The target was a lipocalin family protein from Dyadobacter. Its site combined a stretch of beta strands bearing aromatic and aliphatic side chains, a short helical segment, and loops containing several cysteines.

Target sequence: MTKLLFALTIPLFLLACKKDSPKPDPTIQTIVGTWKHTAYEKNVNGVKTWAPIDVEPHYMTFRSDGLIVDSNGLPQCCAPKAYYVNGVLFEVQPKETVPVNDQCGLVDCISCDTWNIEQTENELIVTICQPHNLKSKYIRE

Starting nanobody sequence: QVQLQESGGGLVQAGGSLRLSCAASGNTSSLFGMGWYRQAPGKEREFVAAILMGYPLSYADSVKGRFTISRDNAKNTVYLQMNSLKPEDTAVYYCASLLDDYWGQGTQVTVSS

Structure prediction before any mutation:
């Protein structure tokens, strides 16, 4: 009568990585989140002034990967492939398929290779296109 | 320095459609912040739609889903496509350069019941 002794080795489960999502690049870490468009720069008779947004609120969201999305979570129309944050260049390289925003067919984009974003704590000043080099103001939600 | 000329207004039956055009001449960079406004007799001018700097499309609640603003930079023109028109849409429609405070002369839209 042959005794068959099988030693069962239980595999030791290693602890999985505890991070649920990747950290944003340090360049964009402080702009990740949702920002409300509060003012735009107006040029009347050669004088630049801030004019408030007095219609439905508009929101711009920076995802952790740096993709800029609208209030519906769809790509912001005419968003650049790169932008400066306080003078430091960040290049947007999404690793997954970017959803289509059908509204962007209505906007004949002016080619803007980069945006300039100046952040102070809870305010962004965004400069989008030449030749006017005019600005928009955003506050953190 | 910029002149704005509206066109495409007219008389249309309720439920019909019109397309307004706003042709800009001069400094075409003013197209970055363009809007449509309307004024009915005895009422104040009201906002209709805009393409704002930073590319959000904005609509008044009364026109959402019926009106569509668009831009064609090659033609220096902003459009307002107006569908499912109602008698309440009867007004003079103005285009404006929001960045420079230039205004067109307006085009009449009349929607008959």

All structures and binding effects described here were computed with a model, and none was measured. Residues are numbered sequentially along each chain, without an antibody numbering scheme.

The starting nanobody used both its loops and its framework. In CDR3, L98 and L99 rested on target Y40, and D101 formed a salt bridge with target K42. CDR1 residue F32 met target I110, CDR2 reached target H58 and Q76, and the framework from T68 to N73 ran alongside target L106 and D108.

The first mutant carried G54M in CDR2, and its predicted affinity was higher. The glycine had offered only a backbone hydrogen bond to target Q76, whereas the methionine reached target W115 and I128. Covering these nonpolar residues with a flexible, hydrophobic side chain probably accounted for the gain. The substitution was carried forward.

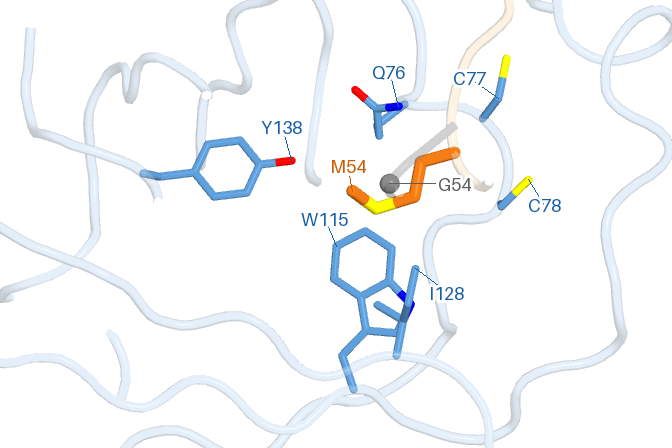
G54M is shown with the old residue in gray, the new side chain in orange, and target residues including Q76, W115 and I128 in blue. These views use one predicted model apiece and draw its polar contacts as dashes; the text counts only contacts that most of the models share.

Combining L57T in CDR2 with D100Q in CDR3 gave much lower predicted affinity than the best design so far. Both positions had only marginal contacts before and after. The nanobody shifted on the target, however, and framework residues T68 and S70 came away from target L106. The local contacts did not show which substitution was responsible, and neither was kept.

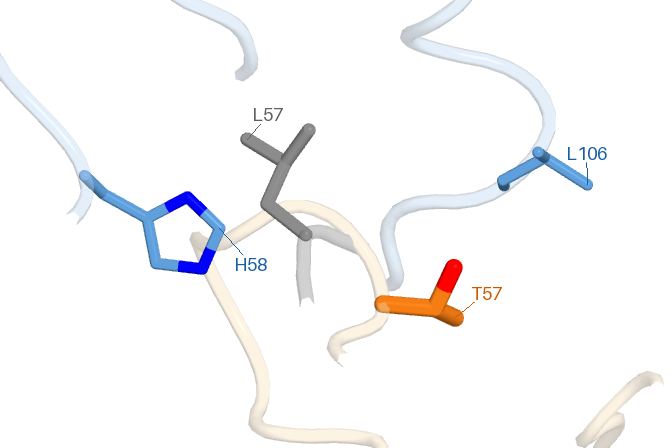
L57T is shown with target H58 and L106.

With F32L in CDR1 and D101P in CDR3, predicted affinity was far lower. The leucine retained the phenylalanine's contact with target L134 but no longer reached target I110. The proline gave up the aspartate's salt bridge to target K42 and its contact with target V44. Either the lost nonpolar surface or the lost charge pair could have mattered, and both substitutions were dropped.

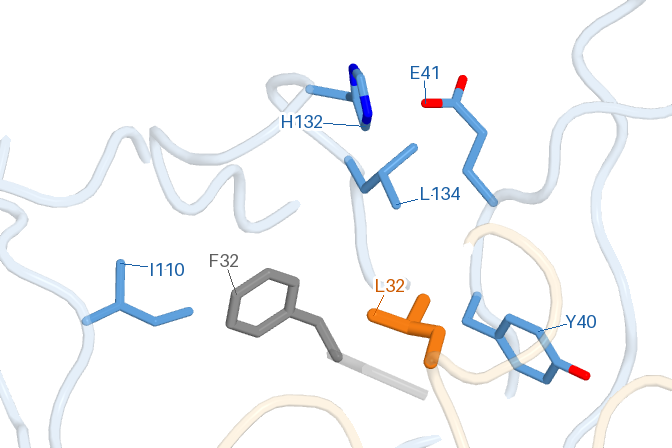
F32L is shown with target Y40, I110, H132 and L134.

The next mutant paired S29Y in CDR1 with P56Y in CDR2 and had higher predicted affinity. S29 had touched only target H132, while Y29 also covered target N43 and L134. Position 56 exchanged the proline's contact with target L106 for packing against target H37 and H58, with a hydrogen bond to the former. Tyrosine plausibly suited these histidine-bearing patches because it offers both a flat ring and a hydroxyl. The pair was kept, with the individual contributions unresolved.

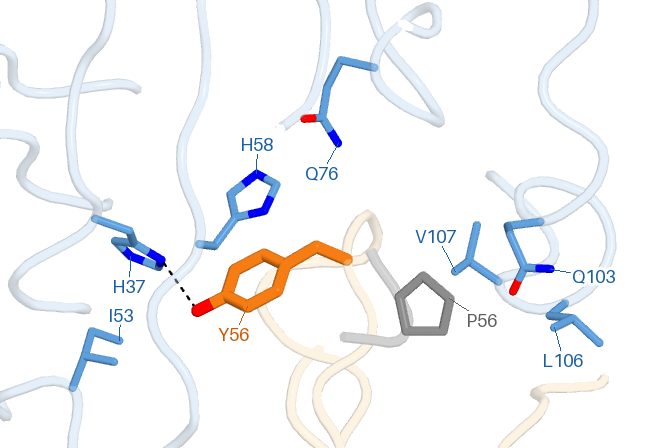
P56Y is shown with target H37, H58, Q76 and L106.

Predicted affinity was much lower for F32I in CDR1 together with Y59R in CDR2. The isoleucine touched target I110 and P131, whereas the phenylalanine ring had spanned target I110, H132 and L134. A branched aliphatic side chain may have fitted that patch poorly. Position 59 only grazed target E56 in either form, although that did not rule out a cost from the arginine. The mutant was set aside.

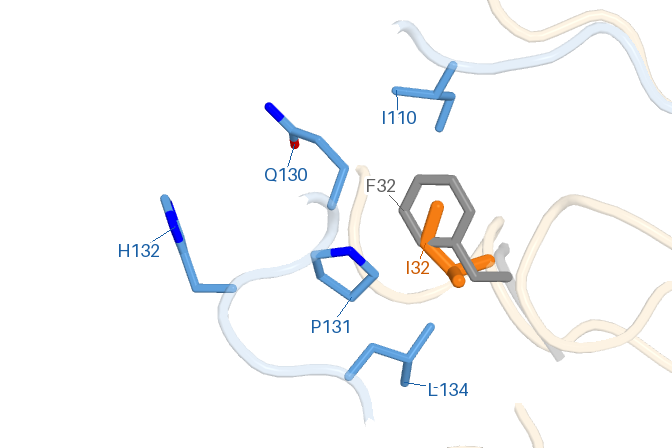
F32I is shown with target I110, P131, H132 and L134.

L57G alone, in CDR2, left predicted affinity about the same. The leucine's packing against target L106 and V107 disappeared, but binder L52 and Y55 picked up contacts with target H37, and Y55 also met target H58. Rearrangement of the loop may have offset the loss. The best design so far retained L57.

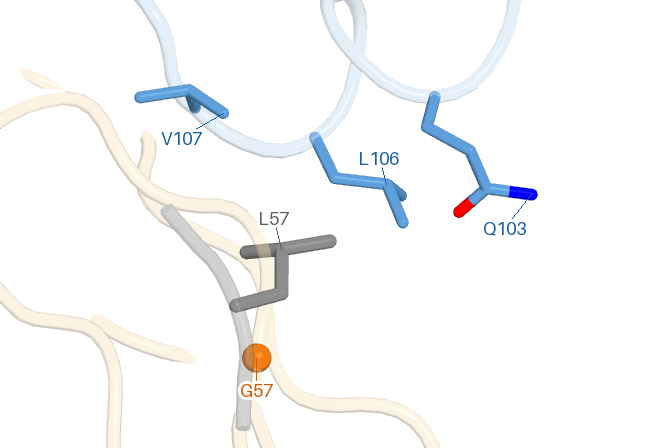
L57G is shown with target Q103, L106 and V107.

A mutant with F32V in CDR1 and Y55M in CDR2 had lower predicted affinity. The valine touched target P131 and L134 but lost target I110 and H132. Y55 had lain against target Q76, C77, C78, W115 and I128 and hydrogen bonded to target Y138; of these partners, the methionine kept only Q76 and W115. Both substitutions removed a ring with broad contacts, so either could have explained the decline. Neither was retained.

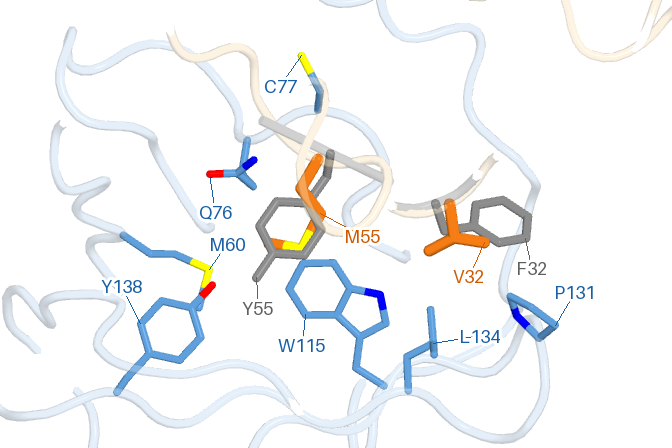
Y55M and F32V are shown with target Q76, W115, P131 and L134.

Making Y56S and S58Y together in CDR2 produced no clear change in predicted affinity. S56 lost most of the tyrosine's contact with target H37 and H58. Meanwhile Y58 took over the hydrogen bond to target H37 and packed against target I53, V55 and H58, where the serine had met only target V55 and the E56 backbone. One ring appeared to compensate for the other, and the best design so far was unchanged.

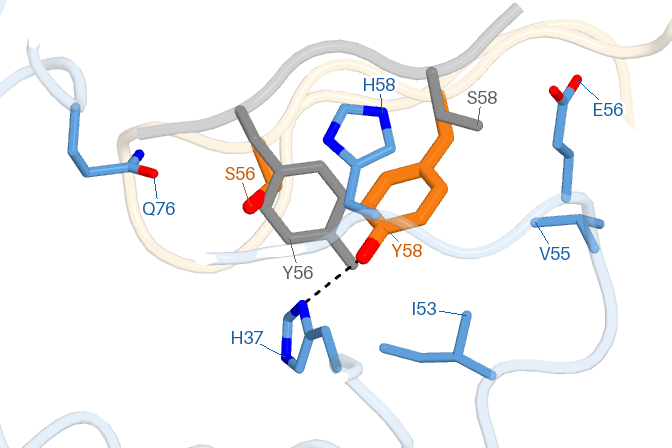
S58Y and Y56S are shown with target H37, I53, V55 and H58.

The CDR2 pair Y55R and S58A lowered predicted affinity. The arginine still touched target W115 and hydrogen bonded to target Y138, but it lost the tyrosine's contacts with target Q76, C77, C78 and I128. The alanine lost the serine's packing against target V55 and its hydrogen bond to the target E56 backbone. A charge may have been unwelcome in the largely nonpolar patch around binder position 55, though the two effects were not separated. Both substitutions were discarded.

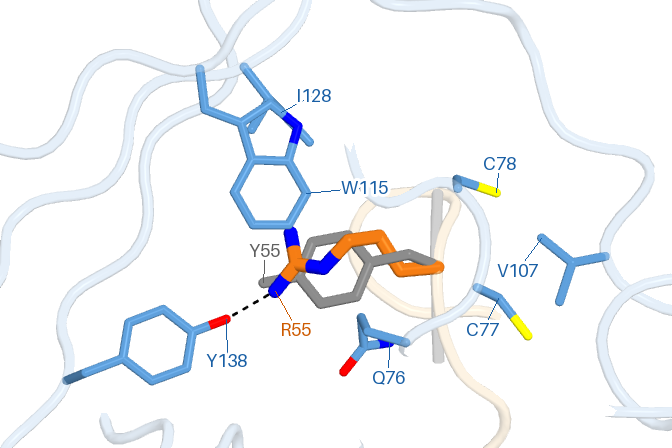
Y55R is shown with target Q76, W115, I128 and Y138.

M54G and Y56P returned two CDR2 positions to their starting residues, and predicted affinity was lower. In the best design so far, M54 lay against target C78, I110, C112 and C129, a hydrophobic, sulfur-rich surface that glycine had no side chain to cover. The proline lost the tyrosine's hydrogen bond to target H37 and only brushed target H58 and V107. The result agreed with the earlier gains, and M54 and Y56 stayed.

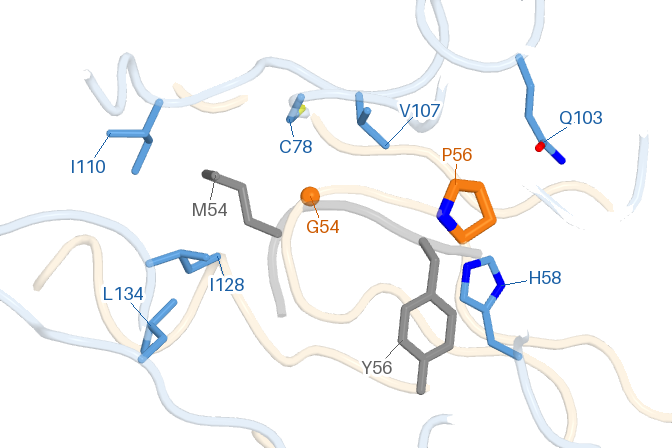
M54G and Y56P are shown with target H58, C78, V107 and I110.

When L52I and S58Y were combined in CDR2, predicted affinity was higher. L52 had made little contact, whereas I52 rested on target Y40. Y58 gave up the serine's hydrogen bond to the target E56 backbone, formed one to target H37, and spread across target H37, I53, V55, P57 and H58. Binder M53 also gained target I128 and S136. Unlike the earlier S58Y mutant, this one preserved Y56, so the two rings may have worked together, although I52 could also have contributed. Both substitutions were carried forward.

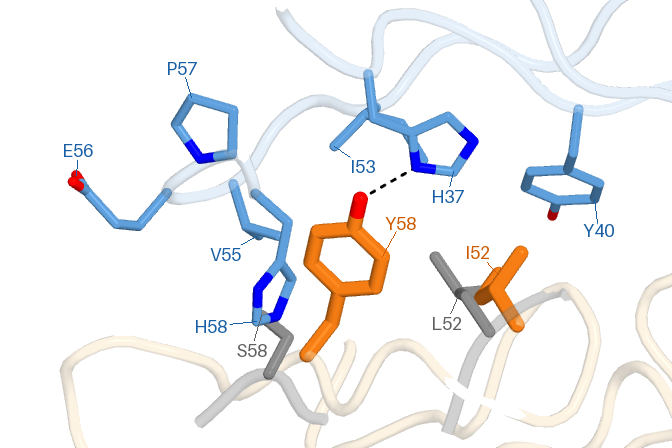
S58Y and L52I are shown with target H37, Y40, I53, V55 and H58.

Y55L with Y56S, at adjacent CDR2 positions, resulted in lower predicted affinity. The leucine kept target W115 and I128 and made a backbone hydrogen bond to target Q76, but it no longer covered target C77 and C78. The serine kept only target H58, losing target H37, Q76 and Y138, including a hydrogen bond to the last. The smaller side chains probably left this part of the site underfilled, and both tyrosines were retained.

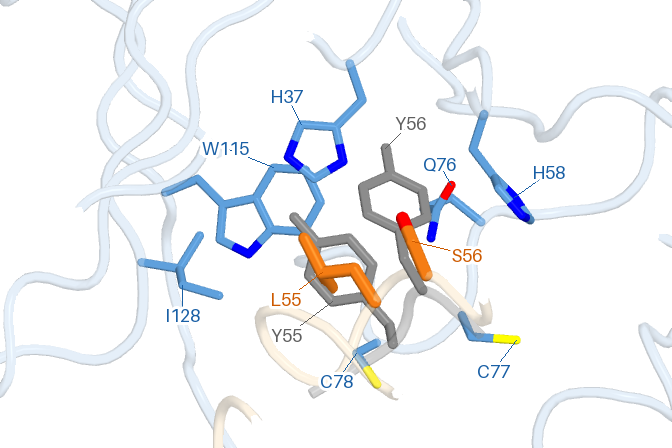
Y55L and Y56S are shown with target H37, H58, Q76, W115 and I128.

For F32V in CDR1 plus Y58N in CDR2, predicted affinity was far lower. The valine held only target L134 out of the phenylalanine's partners. The asparagine behaved like the original serine, touching target V55 and bonding to the target E56 backbone, without the tyrosine's broad packing or its bond to target H37. Losing aromatic surface in two places was a likely cause, and the pair was rejected.

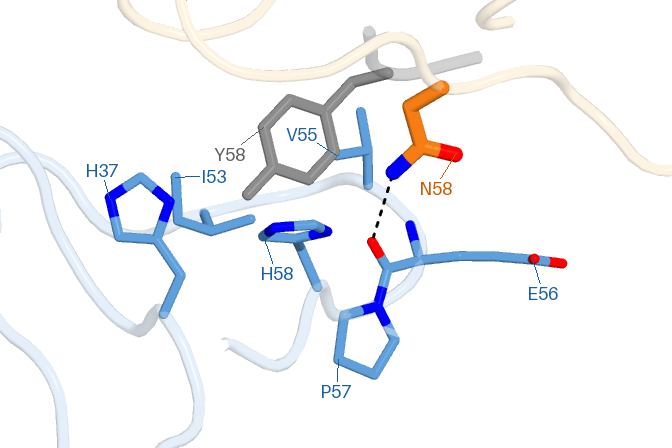
Y58N is shown with target H37, V55, E56 and H58.

On its own, Y59R in CDR2 gave lower predicted affinity. The tyrosine had only skimmed target V55 and the arginine made no consistent contact, so the interface contacts did not explain the result. An effect on the nanobody's own conformation was possible. Y59 was kept.

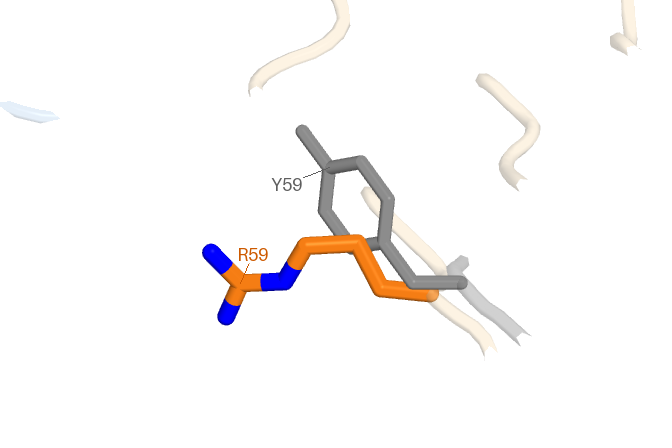
Y59R is shown with no target residue close enough to be drawn.

Predicted affinity was essentially unchanged by Y55W in CDR2. The tryptophan preserved the tyrosine's packing against target Q76, C77, C78, W115 and I128 and added target V107, while contacts elsewhere slipped, including that of binder F32 with target H132. The patch appeared to accept either large aromatic side chain. The best design so far kept Y55.

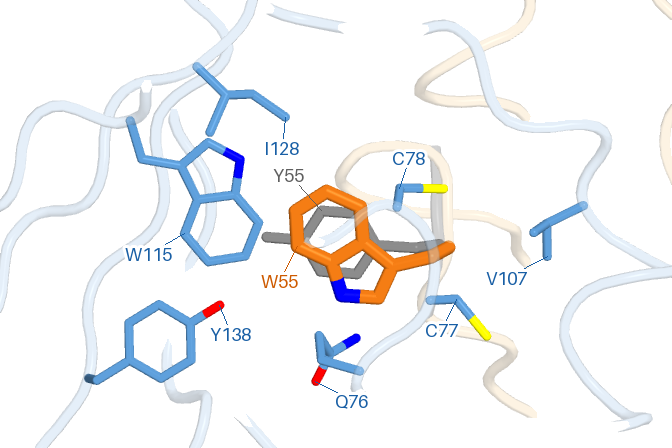
Y55W is shown with target Q76, C78, V107, W115 and I128.

The CDR3 mutant with L99F and D101S had much lower predicted affinity. Position 99 kept its backbone hydrogen bond with target N43, but its side chain contact moved from target Y40 to L134. The serine lost the aspartate's salt bridge to target K42 and its contact with target V44. The same loss had accompanied D101P, which suggested that the charge pair mattered, although neither mutant isolated it. These substitutions were not adopted.

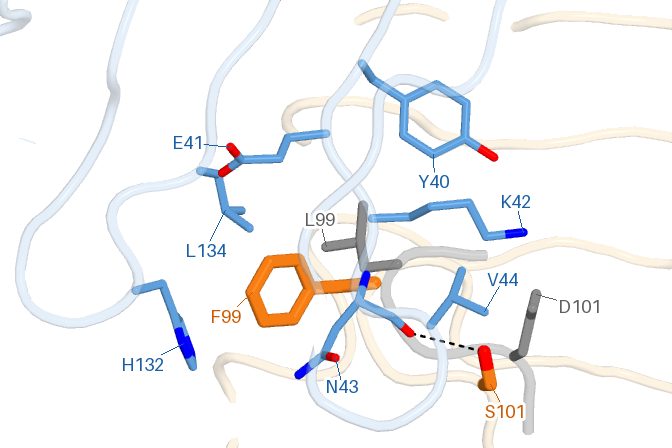
L99F and D101S are shown with target Y40, K42, N43, V44 and L134.

Introducing I52R and L57F into CDR2 made predicted affinity far lower. The arginine still met target Y40 and added target I53. F57 kept a backbone hydrogen bond to target H58 but lost the leucine's packing against target L106 and V107. L57G had shed that packing without a clear penalty, so added bulk or charge seemed a likelier cause, particularly as binder F32 also left target H132 and L134. I52 and L57 remained.

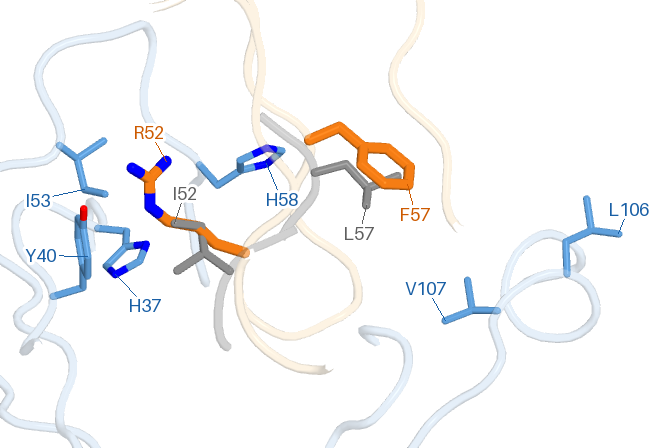
L57F and I52R are shown with target Y40, I53, H58, L106 and V107.

With F32Y in CDR1, predicted affinity stayed about level. The tyrosine covered target I110, H132 and L134 as the phenylalanine had, and also touched target C129. Preserving the ring apparently preserved the fit, while the hydroxyl brought no clear benefit. F32 was retained.

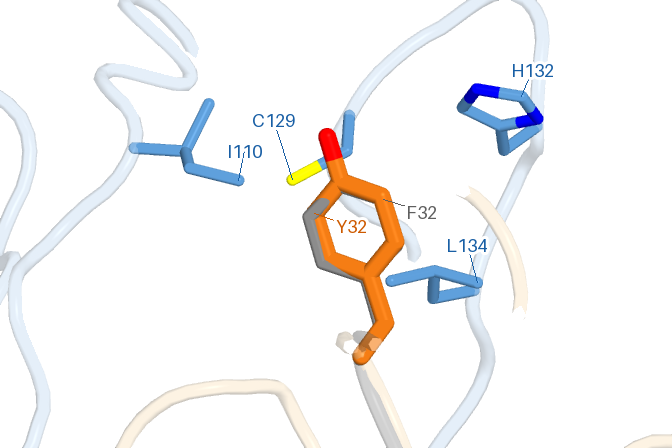
F32Y is shown with target I110, C129, H132 and L134.

The best design overall carried S29Y, L52I, G54M, P56Y and S58Y. Its predicted affinity was far higher than that of the starting nanobody, and its interface was modelled with confidence.

Final nanobody sequence: QVQLQESGGGLVQAGGSLRLSCAASGNTYSLFGMGWYRQAPGKEREFVAAIIMMYYLYYADSVKGRFTISRDNAKNTVYLQMNSLKPEDTAVYYCASLLDDYWGQGTQVTVSS

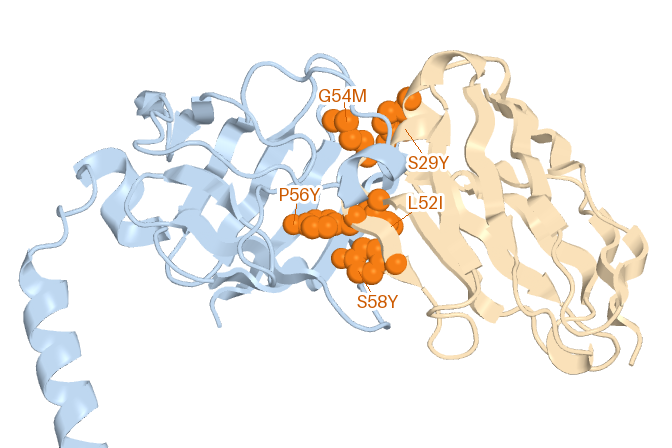
The whole final complex is shown with the target in pale blue, the binder in pale orange, and the side chains that differ from the start as orange spheres.

The predictions favored a binder whose CDR2 covered the site with large hydrophobic and aromatic side chains. That meant methionine at 54 against target I110 and the neighboring cysteines, tyrosine or tryptophan at 55 against target W115 and I128, and tyrosines at both 56 and 58 around target H37 and H58. Binder I52 on target Y40, and binder Y29 on target H132 and L134, each belonged to a favorable pair, but only M54 was shown to raise predicted affinity alone. At binder position 32, phenylalanine or tyrosine suited the patch formed by target I110, H132 and L134.

Around this core, the favored designs kept an acidic residue at 101 opposite target K42, the backbone bond from L99 to target N43, and the framework contacts along target L106 to D108. The predictions argued against arginine at binder position 59. On the less direct evidence of paired substitutions, they also argued against nonaromatic residues at 32 or 55, arginine at 52, shrinking the tyrosines at 56 and 58, and removing the charge at 101.